# Varying a nanobody against a bacterial peptidyl-prolyl cis-trans isomerase

Target, a bacterial peptidyl-prolyl cis-trans isomerase: MTALKLEDTQVGTGPEAITGDTVEVHYIGRLADGKQFDTSCDRGQPFSFRLGAGQVIPGWDSGIVGMKVGGKRRLFIPANLAYGAASPSPDIPANSPLIFDVELLKVTKP

Starting nanobody, numbered sequentially along the chain: DVQLQESGGGLVQAGGSLRLSCAASGSILNLAIMGWWRQAPGKEREFVARIKSDGSILLADSVKGRFTISIDSAENTLALQMNRLKPEDTAVYYCFALGLKLYWGQGTQVTVSS

Structure prediction before any mutation:
Amino acid sequence: MTALKLEDTQVGTGPEAITGDTVEVHYIGRLADGKQFDTSCDRGQPFSFRLGAGQVIPGWDSGIVGMKVGGKRRLFIPANLAYGAASPSPDIPANSPLIFDVELLKVTKP
Amino acid sequence: DVQLQESGGGLVQAGGSLRLSCAASGSILNLAIMGWWRQAPGKEREFVARIKSDGSILLADSVKGRFTISIDSAENTLALQMNRLKPEDTAVYYCFALGLKLYWGQGTQVTVSS
Repeated sequence: MTALKLEDTQVGTGPEAITGDTVEVHYIGRLADGKQFDTSCDRGQPFSFRLGAGQVIPGWDSGIVGMKVGGKRRLFIPANLAYGAASPSPDIPANSPLIFDVELLKVTKP
Repeated sequence: DVQLQESGGGLVQAGGSLRLSCAASGSILNLAIMGWWRQAPGKEREFVARIKSDGSILLADSVKGRFTISIDSAENTLALQMNRLKPEDTAVYYCFALGLKLYWGQGTQVTVSS
């Protein structure tokens, strides 16, 4: 499976995130076996980026589009839309598919 | 985007010490993992050390007891203290950072002579 899969676990009622917007999220990132490798929650600060700008892995730029503020979405990201064949650290083996739980907190239009 | 700049490399005699620094242009609060890889001539890149946002540290077996990794959040820098250096530690050392994108520095040369 090389396709991005999305599951809205909660549909938000606020503004919709589209390409070009700056978004703020909380997230938890896990390997396919469930082991957590990252979360913004431990830092107590949302993660902010411009959607569609290549500031994040491709699976995020594609997978977060269409979320509404207050929403929660699970992203199932194949390795080729994440870090690919190269391991960025021992915590994320080469060719790892990733699972992210993302909560959209804020959308700022350009 | 995060830009990474290594410093502190150089030539040192076996048994000596060096301290590498990696300055980040973006806030390290947005980075999940920071660390070091190295590449000796003719060899594949080798993991050296990383520190996670939760403070947990992982060192390669080949450097345990000799190398220490640390972060100075006020200065937005990552450091690698390298003690009891061996000729086998000779390599280009690359700083890396993992936000939700992987960033690499350009590398700094460490040469350990006998």

All structures and binding effects here are computed, and none is measured.

## Round 1: Leucine 102 to threonine

Following the swap of leucine 102 to threonine in CDR3, the binder is predicted to bind about as strongly as before. Both side chains rest against target Pro88, so a smaller, more polar residue seems adequate here. The starting design stays.

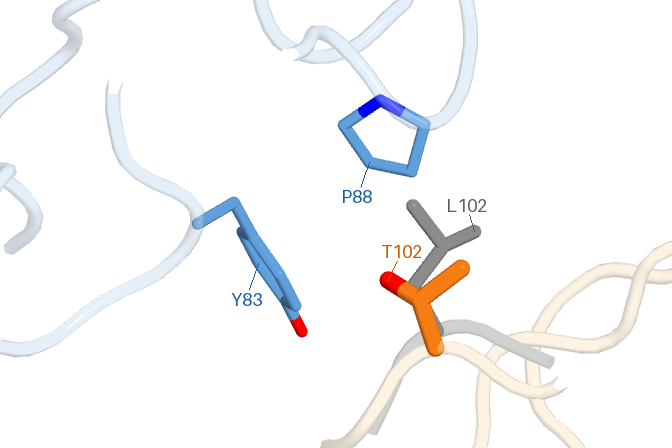
Leucine 102 to threonine beside target Tyr83 and Pro88, with the old side chain gray, the new one orange and the target blue. In every panel, a dashed line is a polar contact in that particular model; some don't hold up in repeat predictions, and the text doesn't count them.

## Round 2: Leucine 100 to phenylalanine

Scoring leucine 100 to phenylalanine in CDR3 suggests poorer binding. Leucine sits in a hydrophobic pocket formed by target Tyr27, Phe47, Val56, Trp60 and Phe100, and makes a backbone hydrogen bond with target Ile57. Phenylalanine keeps only the contact with target Phe47, probably because its rigid ring fits the pocket badly. Leucine stays.

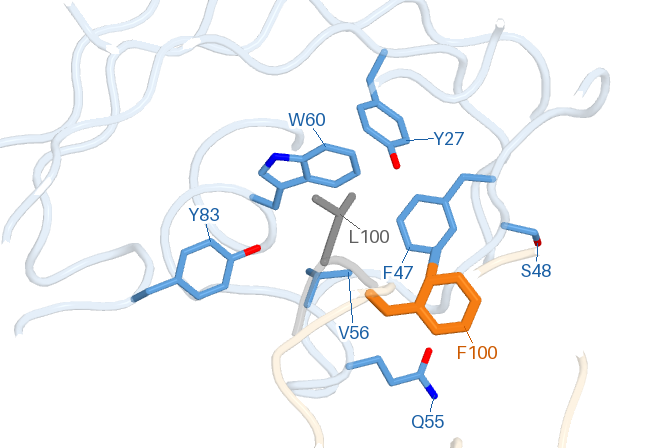
Leucine 100 to phenylalanine, with target Tyr27, Phe47, Val56 and Trp60.

## Round 3: Glycine 99 to alanine

Glycine 99 to alanine in CDR3 presumably makes the binder superior to the best design so far. Glycine only grazes target Asp38 and Tyr83, and alanine only grazes target Phe47 and Gln55. However, the neighboring binder Leu100 gains a backbone hydrogen bond to target Tyr83, and binder Trp37 now presses on target Pro88. Any benefit may be indirect, through the shape of the loop. Ala99 is carried forward.

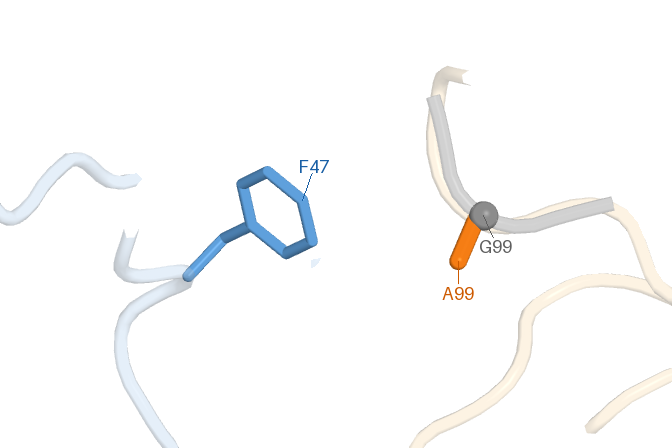
Glycine 99 to alanine, with target Phe47.

## Round 4: Alanine 32 to serine

After alanine 32 to serine in CDR1, the modelled binding is stronger. Alanine simply leans on target Asp38, whereas serine hydrogen-bonds to it. A small hydroxyl is a natural partner for a carboxylate, and it appears to outweigh the loss of the backbone bond between binder Leu100 and target Ile57. Ser32 is kept.

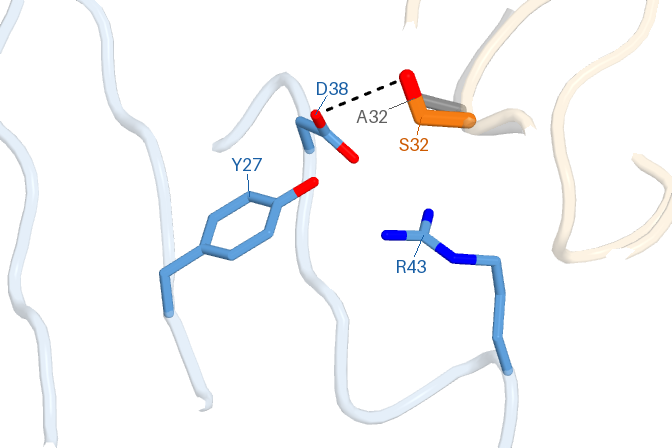
Alanine 32 to serine, with target Tyr27, Asp38 and Arg43.

## Round 5: Leucine 100 to aspartate

Scoring leucine 100 to aspartate suggests far poorer binding. Leucine fills the target's hydrophobic pocket, but with aspartate the complex has no reliable predicted arrangement, so no new contacts can be read. The likely cause is the cost of burying a charge among nonpolar side chains. The swap is dropped.

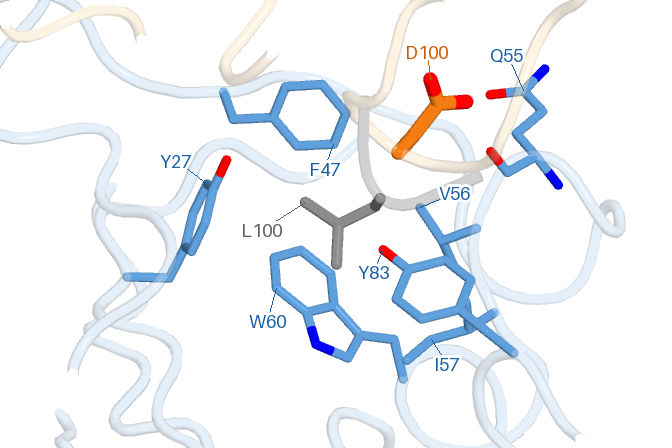
Leucine 100 to aspartate, with target Tyr27, Phe47, Val56, Ile57 and Trp60.

## Round 6: Isoleucine 33 to methionine

For predicted binding, isoleucine 33 to methionine in CDR1 puts the binder ahead of the best design so far. In that design, isoleucine merely brushes target Phe37, Ser89 and Asp91. Methionine settles against Asp91, perhaps because its longer, flexible chain reaches further. Binder Leu100 also gains contact with target Ile57. Met33 joins Ser32 and Ala99.

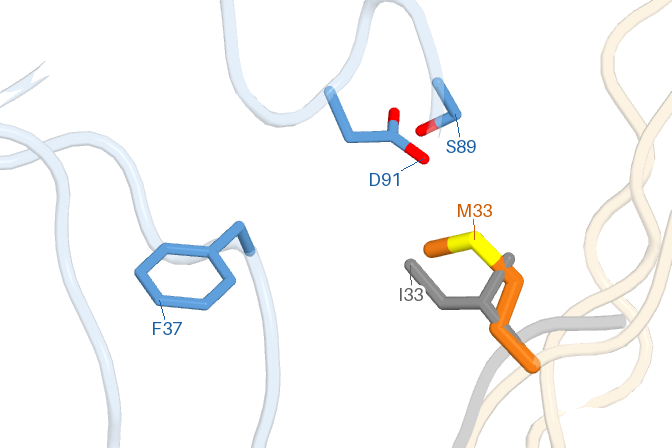
Isoleucine 33 to methionine, with target Phe37, Ser89 and Asp91.

## Round 7: Leucine 58 to tryptophan

Following leucine 58 to tryptophan in CDR2, binding is expected to be about as strong as before. Leucine lies against target Pro90, and tryptophan covers both Pro90 and Asp91. There seems to be room for a large ring, but the extra contact brings no clear gain. Leucine stays.

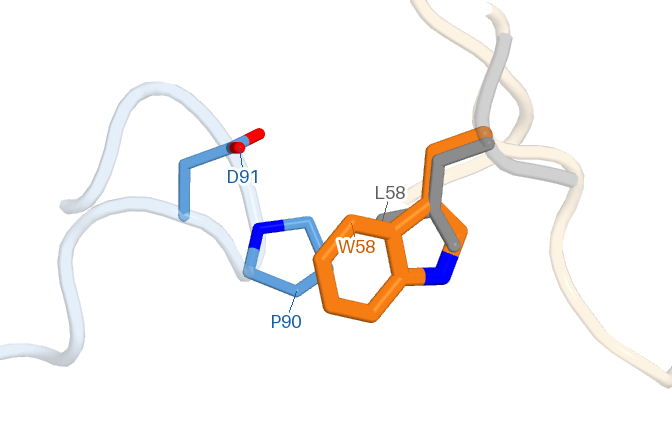
Leucine 58 to tryptophan, with target Pro90 and Asp91.

## Round 8: Leucine 102 to asparagine

Scoring leucine 102 to asparagine suggests poorer binding. Asparagine keeps leucine's contact with target Pro88 and adds target Tyr83. Elsewhere, backbone hydrogen bonds to target Arg43 and Ile57 appear, while binder Phe47 leaves target Ser89. These contacts do not clearly explain the decline. Since threonine is tolerated, an amide may simply suit the proline ring less well than a side chain with a methyl group. The swap is dropped.

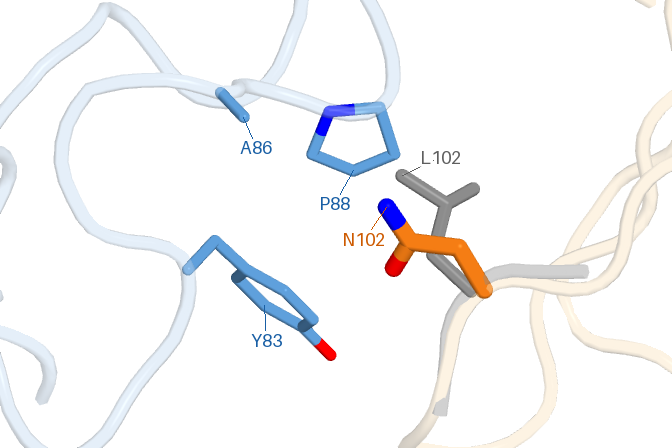
Leucine 102 to asparagine, with target Tyr83, Ala86 and Pro88.

## Round 9: Serine 32 to glutamine

Serine 32 to glutamine presumably leaves the binder far inferior to the best design so far. Glutamine still hydrogen-bonds to target Asp38 and also presses against it, so no missing contact accounts for the drop. As alanine and serine both fare better, the site may be too tight for a long side chain. Serine stays.

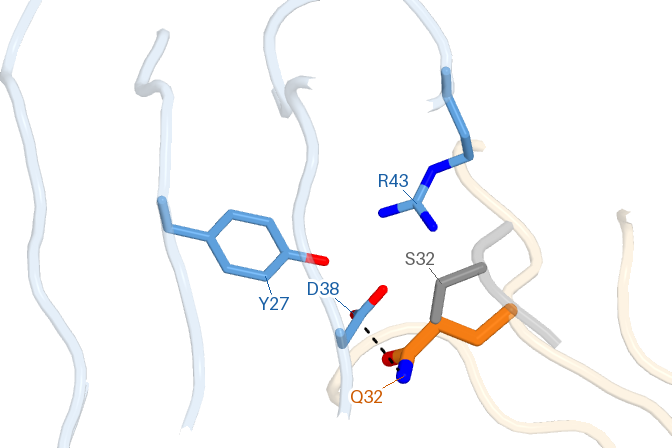
Serine 32 to glutamine, with target Tyr27, Asp38 and Arg43.

## Round 10: Leucine 58 to proline

After leucine 58 to proline, the binder is predicted to bind more weakly. Leucine's contact with target Pro90 gives way to no lasting contact at all, and binder Met33 comes off target Asp91. Proline probably lacks the reach of leucine or tryptophan, and it may also distort the backbone. The swap is dropped.

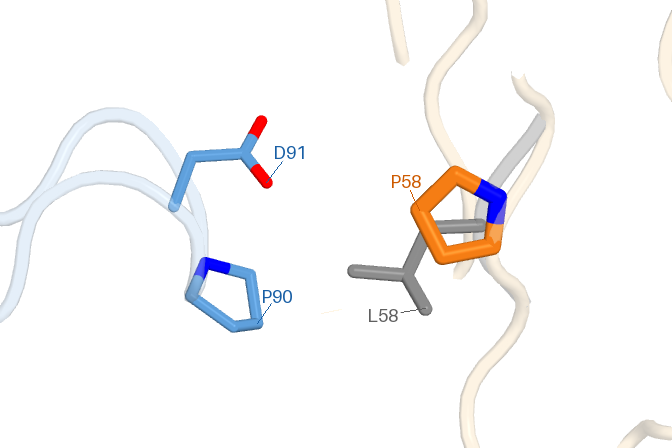
Leucine 58 to proline, with target Pro90 and Asp91.

## Round 11: Leucine 98 to valine

Scoring leucine 98 to valine in CDR3 suggests essentially unchanged binding. Leucine touches target Tyr83 and Pro88, while the shorter valine reaches only Pro88. Binder Met33 also loses target Asp91, so neither lost contact looks essential. Leucine stays.

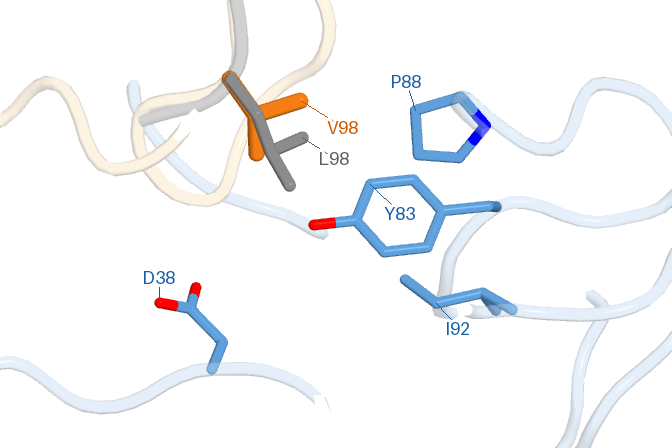
Leucine 98 to valine, with target Asp38, Tyr83, Pro88 and Ile92.

## Round 12: Lysine 101 to asparagine

In the predictions, lysine 101 to asparagine in CDR3 leaves the binder on par with the best design so far. Lysine hydrogen-bonds to the backbone of target Gly54 and lies along target Gln55 and Val56. Asparagine keeps these contacts and adds bonds to the backbone of target Gln55 and Ile57. The positive charge seems dispensable, and the new bonds may only replace bonds to water. Lysine stays.

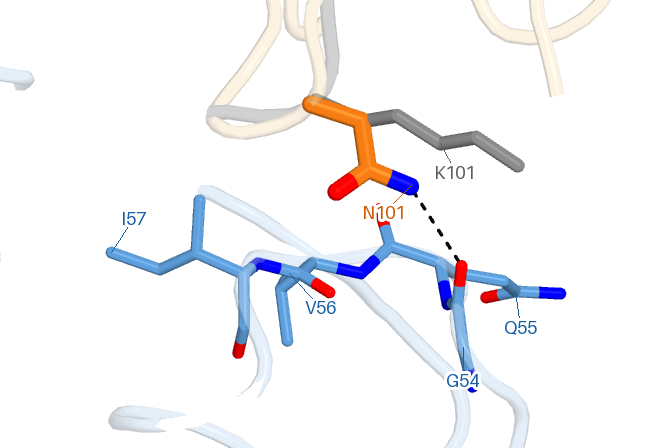
Lysine 101 to asparagine, with target Gly54, Gln55, Val56 and Ile57.

## Round 13: Alanine 99 to glycine

Following alanine 99 to glycine, which restores the original residue, the computed binding is about as strong as before. Both residues make only glancing contact with target Phe47 and Gln55. The advantage from round 3 is not evident with Ser32 and Met33 present, so it may depend on context or be less firm than it looked. Alanine stays.

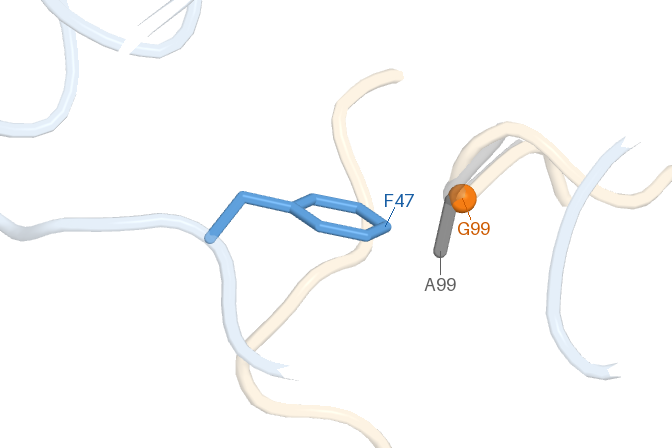
Alanine 99 to glycine, with target Phe47.

## Round 14: Lysine 101 to isoleucine

Scoring lysine 101 to isoleucine suggests little change in binding. Isoleucine gives up the hydrogen bond to target Gly54, keeps contact with target Gln55 and Val56, and adds target Ile57. Binder Phe96 meanwhile leaves target Pro88. Charged, polar and nonpolar residues all fare alike here, perhaps because each can lie along this target loop. Lysine stays.

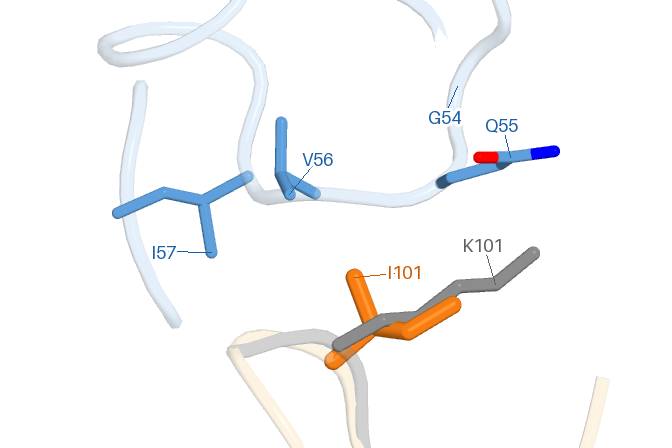
Lysine 101 to isoleucine, with target Gly54, Gln55, Val56 and Ile57.

## Round 15: Leucine 100 to isoleucine

Leucine 100 to isoleucine presumably binds on par with the best design so far. Isoleucine touches the same target residues, Tyr27, Phe47, Val56, Ile57, Trp60 and Phe100, and keeps the backbone bond to target Tyr83. The pocket appears to accept either branching pattern in an aliphatic side chain of this size. Leucine stays.

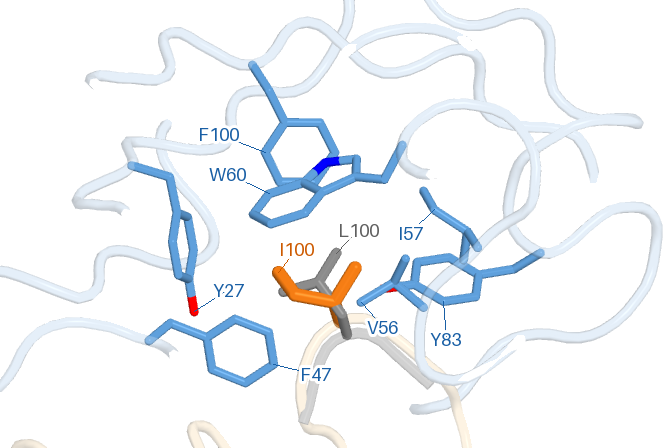
Leucine 100 to isoleucine, with target Tyr27, Phe47, Val56, Ile57, Trp60 and Phe100.

## Round 16: Phenylalanine 96 to leucine

After phenylalanine 96 to leucine in CDR3, predicted binding is much as before. Either residue sits against target Pro88, while binder Met33 shifts from target Asp91 to Pro88. Nonpolar contact seems sufficient, with no need for an aromatic ring. Phenylalanine stays.

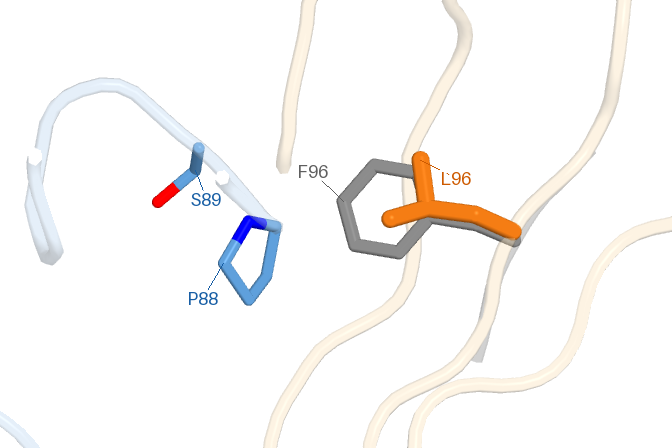
Phenylalanine 96 to leucine, with target Pro88 and Ser89.

## Round 17: Leucine 100 to proline

Scoring leucine 100 to proline suggests far poorer binding. Proline retains target Tyr27, Phe47 and Trp60 and the backbone bond to target Tyr83, but loses target Val56, Ile57 and Phe100. Its short ring probably leaves the pocket partly empty and may strain the loop. New hydrogen bonds from binder Asn30 and Tyr103 do not appear to compensate. The swap is dropped.

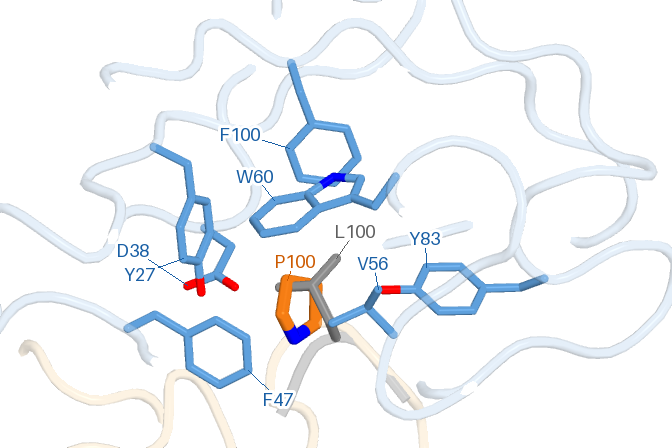
Leucine 100 to proline, with target Tyr27, Phe47, Val56, Trp60 and Phe100.

## Round 18: Aspartate 54 to glutamate

In terms of predicted binding, aspartate 54 to glutamate in CDR2 leaves the binder level with the best design so far. Aspartate sits near the like charge of target Asp42. Glutamate reaches far enough to touch Asp42 but is just as negative, so any repulsion probably remains. Aspartate stays.

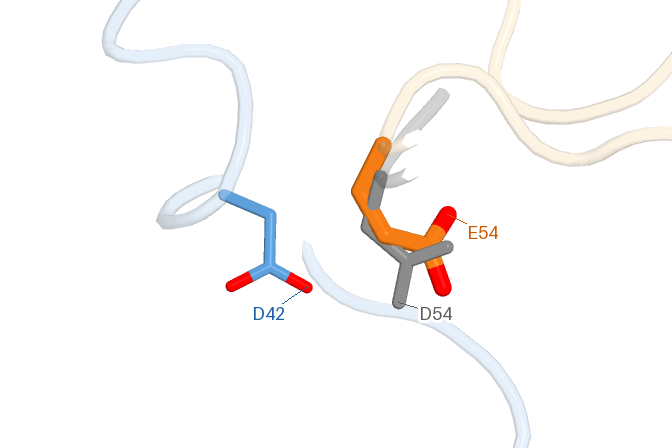
Aspartate 54 to glutamate, with target Asp42.

## The final design

The best design overall comes from round 6 and combines alanine 32 to serine, isoleucine 33 to methionine and glycine 99 to alanine. It is predicted to bind far better than the starting nanobody, and its interface is modelled with confidence.

Final sequence: DVQLQESGGGLVQAGGSLRLSCAASGSILNLSMMGWWRQAPGKEREFVARIKSDGSILLADSVKGRFTISIDSAENTLALQMNRLKPEDTAVYYCFALALKLYWGQGTQVTVSS

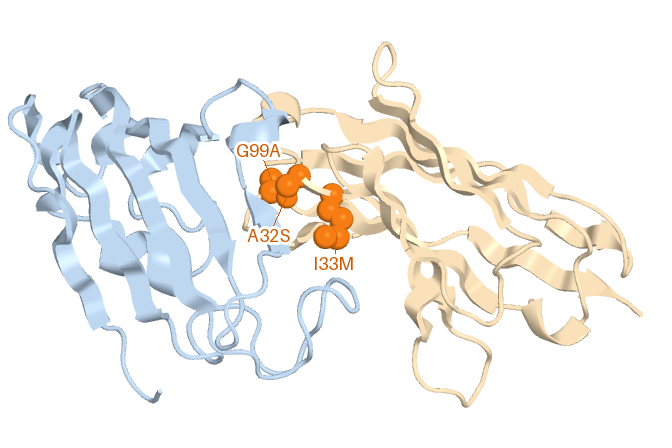
The final complex, with the target pale blue, the binder pale orange and the side chains that differ from the start as orange spheres.

## What this target wants from a binder

Above all, the predictions favor leucine or isoleucine at binder position 100, filling the pocket of target Tyr27, Phe47, Val56, Ile57, Trp60 and Phe100. They also favor a small hydrogen-bonding residue, serine, at position 32 facing target Asp38, and methionine over isoleucine at position 33 near target Asp91. Alanine at position 99 is a less certain preference.

Target Pro88 and Pro90 offer a second nonpolar surface, met by binder Trp37, Phe47, Leu58, Phe96, Leu98 and Leu102. Position 58 appears to need a side chain that reaches Pro90, while positions 96, 98 and 102 accept some smaller residues, and nearby position 101 accepts varied chemistry. Binder Arg50 forms a salt bridge with target Asp91, though no round tests its importance.

The predictions disfavor aspartate, proline or phenylalanine at binder position 100, glutamine at 32, proline at 58 and asparagine at 102. Extra contacts alone do not reliably improve modelled binding, and a side chain's size and fit seem to matter more.